Designing a nanobody against a mycobacterial MmpS family protein

The starting design was a 125-residue nanobody that rested its long CDR3 loop across the strands of an MmpS family protein from Mycobacteriaceae. All structures and binding outcomes described here were computed, not measured. Residues are numbered sequentially along each chain, not by an antibody scheme.

Target: MRDTFGVNGGAGSGEGNAGDTKPFHPKHITYEITGVPDGTVDANYRDENGQPHLVDGVPLPWSFTIVTTLPSMSANIVAQGSTTVHALRCRVIVDGEVRDDRNSSEYQPFIYCLVKSV

Starting nanobody: QVQLQESGGGLVQAGGSLRLSCAASGHISSLKLMGWFRQAPGKEREFVGAITVSGDYTSYADSVKDRFTISRDNAKNTVYLEMNNLKPEDTAVYYCAAGFIVSRHLVVEALYAYWGQGTQVTVSS

Folding the sequences together gives this model.
Amino acid sequence: MRDTFGVNGGAGSGEGNAGDTKPFHPKHITYEITGVPDGTVDANYRDENGQPHLVDGVPLPWSFTIVTTLPSMSANIVAQGSTTVHALRCRVIVDGEVRDDRNSSEYQPFIYCLVKSV
Amino acid sequence: QVQLQESGGGLVQAGGSLRLSCAASGHISSLKLMGWFRQAPGKEREFVGAITVSGDYTSYADSVKDRFTISRDNAKNTVYLEMNNLKPEDTAVYYCAAGFIVSRHLVVEALYAYWGQGTQVTVSS
């Protein structure tokens, strides 16, 4: 069998982004949005290609995980709650580490979480 | 997926006028917001103004209120920035920006998913 574990996913070796220590390591980025009360949210996040991706009217709580090999990718999410929502929380989690975590309380709350470089 | 193309920048004397245009193309059916930001040399990019695609709402930075007007041509998917009584401090690269989400937080750059390349405006004293 030519499919050997770890051949393409080795840790701590090889080359990668300038200034990064994780060459050849796909990064798992999770976007999370929760609301009070539950309702819906419109959200725009950076996908695995670094491009904007809209999810429209999705139920809270919402989360989504991408896997990217892009060097130095920004991981951003922006969200606007429906009329019934009065609080939002967002998180961006990169390889299990919470990199941004914010709360917003207002009528039709707007929230964003930003990670400049993953 | 969405391309924004600015035009109309240039050199103008203080007190003069200039009109910038931003044409949106590509997969534009989901856009709900278009706006303008500017960046002077050595400064952070700042909000200038925005308009909803529906045309129901416009907002302006205090520094340009009463001198700048944003309008939209729905048939051409084009937003305009009419700049009057220009001052040397208006010298900057002006960027068109567009987003999918309308929010009262129009100054927040993260709200805008797409950005143009910018057009230079230079106001001589």

Early in CDR3, binder F100 lay against target N44 and L54, and binder I101 against target D42, A43, V78 and Q80. Binder R104 and H105 reached the target loop containing E106. Binder S103, H105, V108 and L111 gathered around target F110, binder V108 and A110 met target Y112, and binder A113 and Y114 rested on target P52. Each variant carried one edit to the nanobody and was compared with the current lead, initially this design.

Y114G, at the end of CDR3, gave a poorer predicted binder. The tyrosine had lain against target P52, whereas glycine kept no lasting contact. Binder S103 gained a hydrogen bond to target Q80, and target N44 traded binder F100 for I101. Aromatic rings stack well on proline, so losing that pairing probably accounted for the decline.

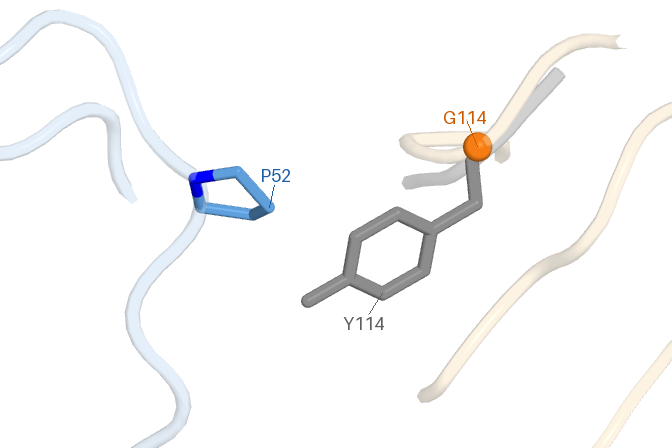
Y114G beside target P52, with the old side chain in gray, the new one in orange and target residues in blue. The close-ups each come from a single predicted structure, whose polar contacts are dashed; a bond that most other predictions lack is treated as absent in the text.

A110W, in CDR3, left predicted binding about the same. Alanine had touched target Y112; tryptophan also reached target L114, and the bond from binder S103 to target Q80 appeared again. There was evidently room for a large ring, but the extra contact brought no clear benefit, and the edit was not kept.

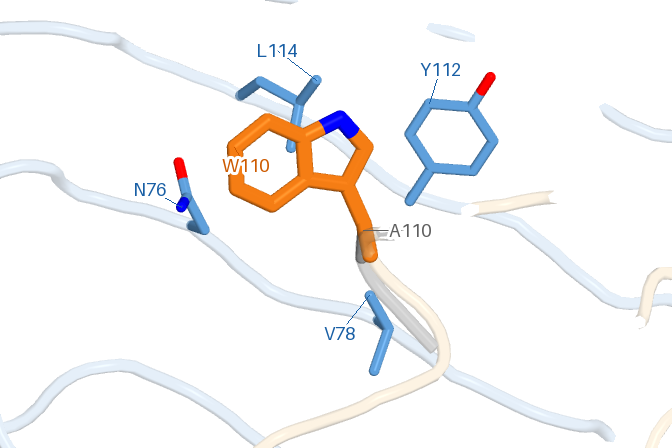
A110W with target N76, V78, Y112 and L114.

The predicted effect of A113T was negative. This CDR3 alanine had sat against target P52, and with threonine the complex could not be modelled reliably. A branched side chain may have been too bulky for so close an approach.

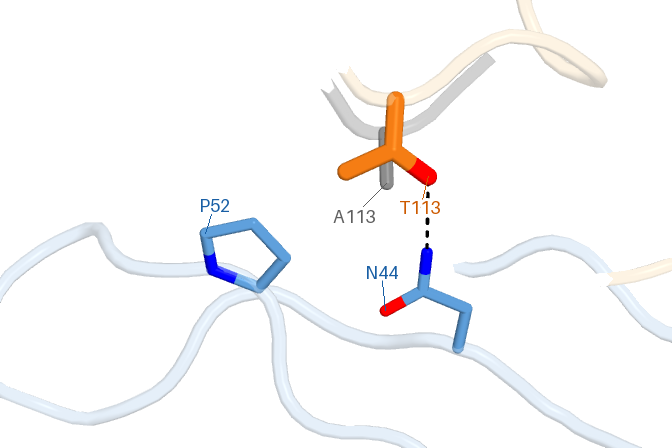
A113T with target N44 and P52.

A110Q produced a better predicted binder and became the current lead. Like alanine, glutamine lay against target Y112, and binder S103 gained the hydrogen bond to target Q80. That bond had also appeared in variants that did not improve, so the contacts alone did not explain the gain.

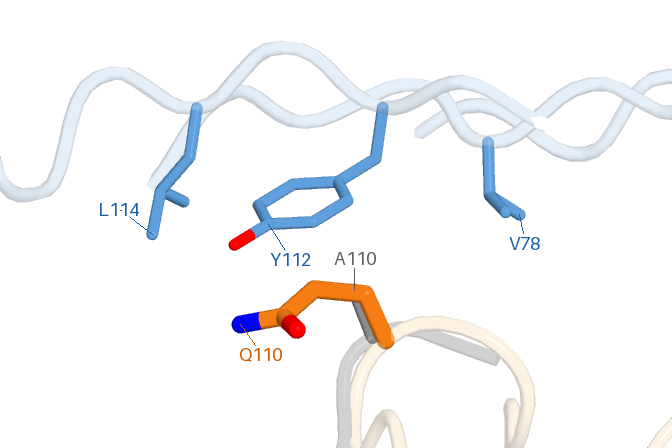
A110Q with target V78, Y112 and L114.

With L111W, also in CDR3, the predicted effect was strongly negative. Leucine had supplied a nonpolar contact to target F110, while the tryptophan variant had no dependable placement on the target. Its rigid double ring probably did not fit among the binder residues already surrounding F110.

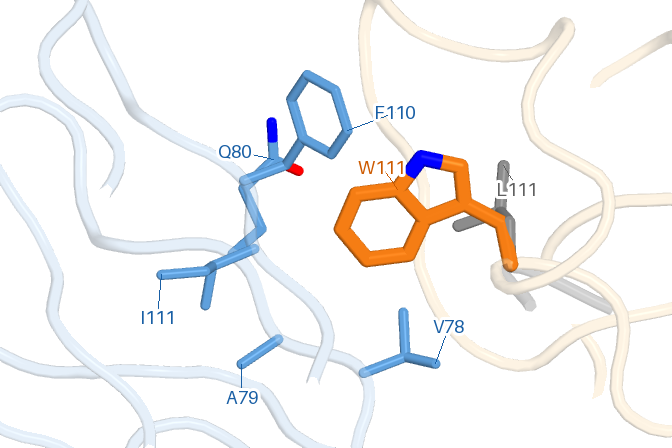
L111W with target V78, A79, Q80, F110 and I111.

V108F made the nanobody a poorer predicted binder. Phenylalanine touched target F110 and Y112 just as the CDR3 valine had, but binder S103 lost its contact with F110. The larger side chain appeared to disturb a neighbor without reaching any new partner.

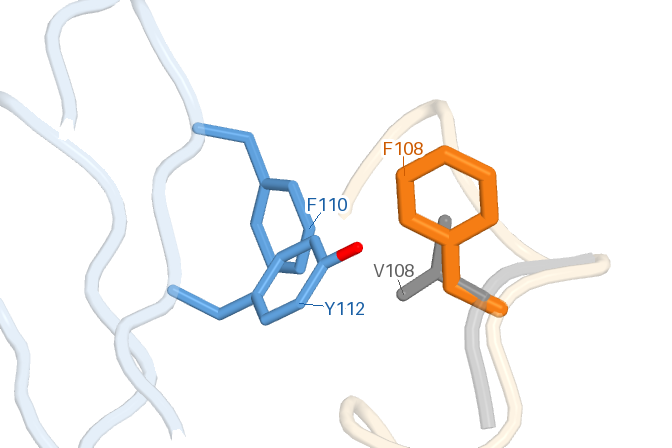
V108F with target F110 and Y112.

R104Y, midway along CDR3, had a negative predicted effect. Arginine had formed a salt bridge with target E106 and a hydrogen bond to the backbone of target Y107. Tyrosine still touched and hydrogen-bonded to E106, but the charge pairing and backbone bond were gone. A neutral hydroxyl seemed only a partial substitute for arginine's positive group.

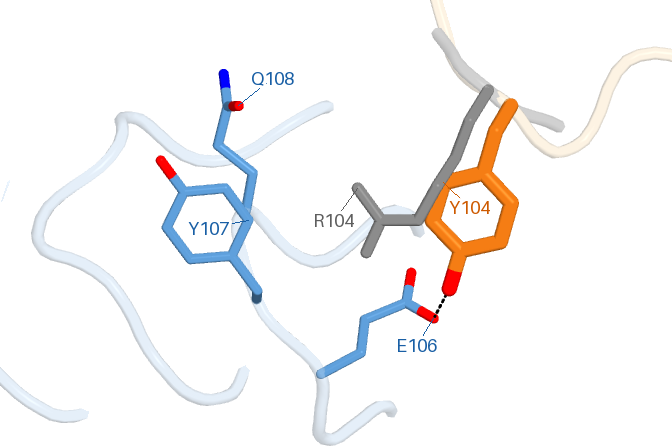
R104Y with target E106, Y107 and Q108.

A113E yielded a much poorer predicted binder. The alanine's contact with target P52 was given up, and no credible arrangement of the complex emerged. Together with the threonine result, this suggested a tight site that suits a small nonpolar residue, with a charge perhaps adding a further cost.

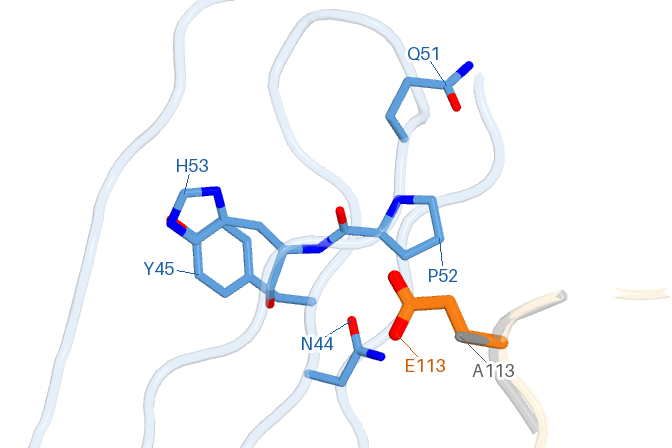
A113E, laid onto the earlier design's pose, with target N44, Y45, Q51, P52 and H53.

For R104W, the predicted effect was large and negative. Tryptophan only grazed target E106 and Y107, replacing neither the salt bridge nor the backbone hydrogen bond. Tyrosine had at least retained a polar link, so this target loop appeared to reward charge and hydrogen bonding over bulk.

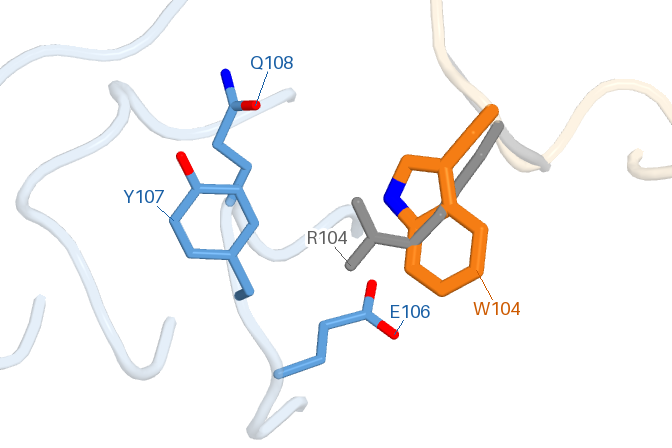
R104W with target E106, Y107 and Q108.

The L111E variant was a far poorer predicted binder. With glutamate replacing the leucine that had met target F110, the nanobody's position became uncertain. A carboxylate is costly to bury against an aromatic face. Since tryptophan had also fared badly, the site seemed to require both nonpolar character and moderate size.

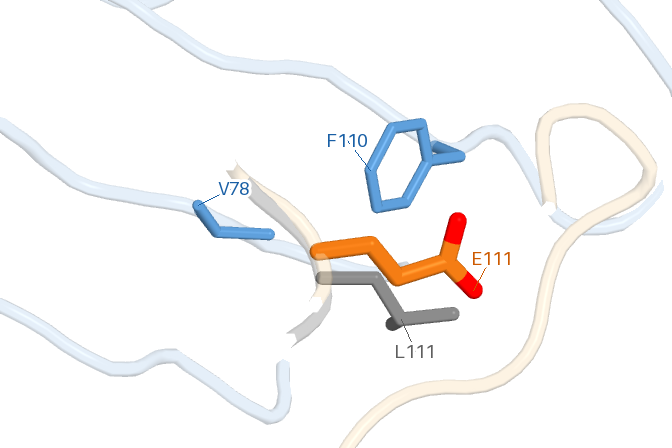
L111E with target V78 and F110.

I101F, early in CDR3, had a positive predicted effect and was carried forward. In the current lead, isoleucine had touched target D42, A43 and Q80. Phenylalanine kept D42 and A43 and spread to target N44, L54 and V78. Target Q80 now hydrogen-bonded to the backbone of binder V102 instead of to binder S103. The flat ring probably covered the strand surface more fully.

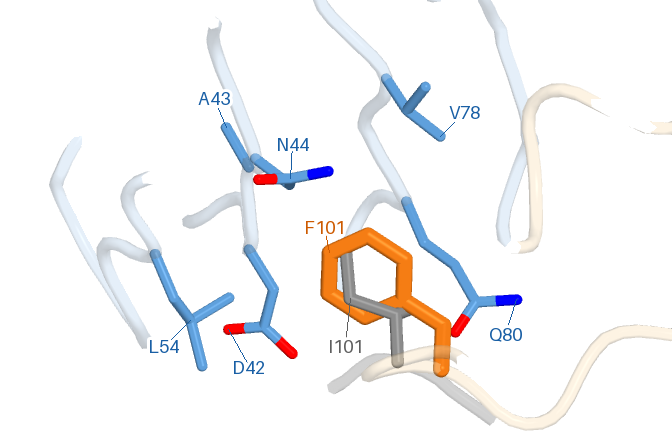
I101F with target D42, A43, N44, L54, V78 and Q80.

S30D, in CDR1, made no appreciable difference to predicted binding and was set aside. Serine had only brushed target L54, and aspartate settled against it more closely. Leucine offers a carboxylate no polar partner, which may explain why closer contact earned nothing.

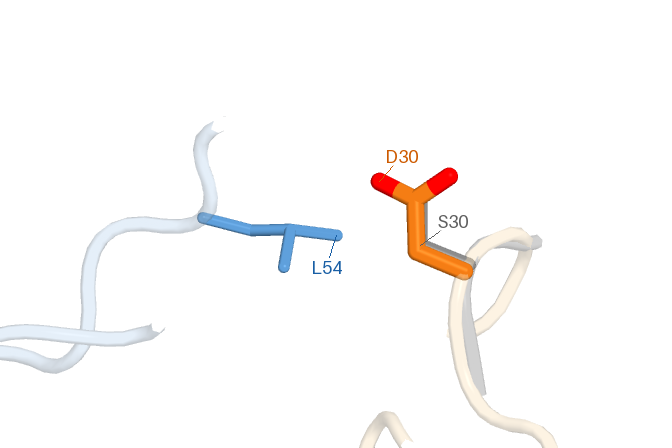
S30D beside target L54.

F100N, in CDR3, gave a better predicted binder and became the current lead. Phenylalanine had rested on target N44 and L54. Asparagine kept the L54 contact while hydrogen-bonding to target N44, D56 and the backbone of A43. Binder F101 shifted from target N44 and L54 toward A79 and Q80, and binder Q1, in the framework, exchanged contact with target Q51 for a hydrogen bond to the P52 backbone. An amide can both donate and accept hydrogen bonds, so it probably satisfied polar groups that the ring could only cover.

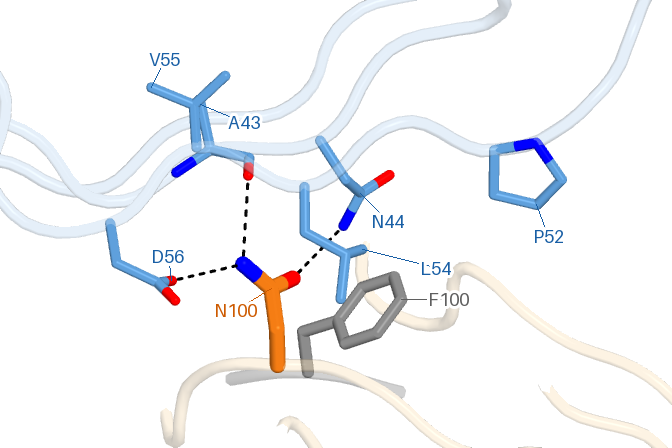
F100N with target A43, N44, P52, L54, V55 and D56.

The predicted effect of F101N was strongly negative. The ring had spanned target D42, A43, V78, A79, Q80 and F110, and without it no trustworthy complex was obtained. Asparagine, helpful one position earlier, was presumably too small and polar to fill this patch.

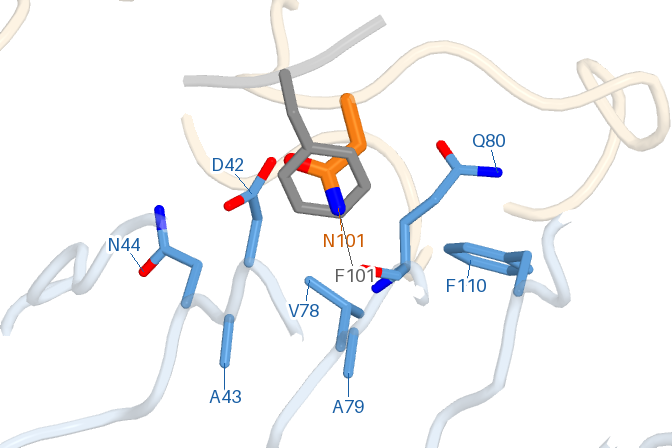
F101N with target D42, A43, N44, V78, A79, Q80 and F110.

Q110V resulted in a much poorer predicted binder. Valine still touched target Y112, and binder Y114 gained a hydrogen bond to target N44. However, binder N100 lost its bonds to target D56 and the A43 backbone, and binder Q1 lost its bond to target P52. Alanine, tryptophan and glutamine had all been accommodated here, although before the other edits were made. Valine alone branches next to the backbone, which may have shifted the loop and disrupted distant contacts.

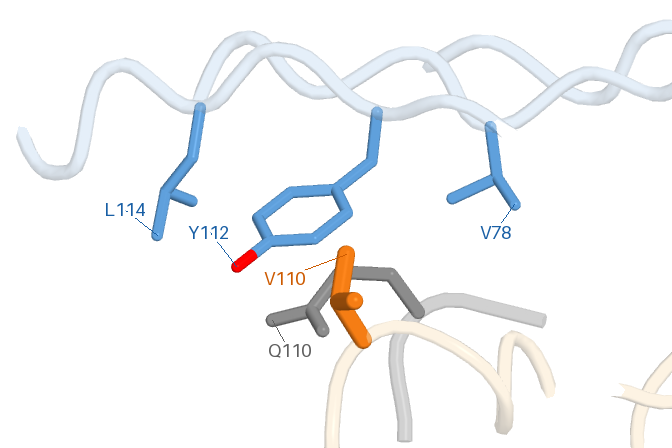
Q110V with target V78, Y112 and L114.

The best design combined A110Q, I101F and F100N. It was a far better predicted binder than the starting nanobody, and its interface was modelled with confidence.

Final nanobody: QVQLQESGGGLVQAGGSLRLSCAASGHISSLKLMGWFRQAPGKEREFVGAITVSGDYTSYADSVKDRFTISRDNAKNTVYLEMNNLKPEDTAVYYCAAGNFVSRHLVVEQLYAYWGQGTQVTVSS

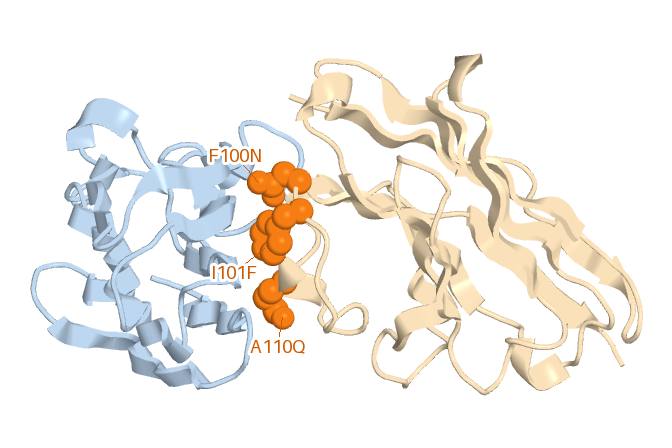
The final complex, with the target in pale blue, the binder in pale orange and the side chains that differ from the start as orange spheres.

For this target, the predictions favor a CDR3 that matches polar and nonpolar patches residue by residue. They favor asparagine at binder position 100, bonding to target A43, N44 and D56, beside a phenylalanine at 101 that covers the surface around target A43 and V78. Binder position 104 did best with arginine facing target E106 and the Y107 backbone. Around target F110 and Y112, the preferred binder residues were moderately sized nonpolar ones, V108 and L111, together with glutamine at 110. Target P52 was best met by a small alanine at binder position 113 and an aromatic ring at 114.

The predictions argue against large rings at binder positions 104, 108 and 111, negative charge at 111 and 113, branching near the backbone at 110 and 113, and removal of the rings at 101 and 114. Added contact alone, as with binder W110 or D30, did not improve predicted binding.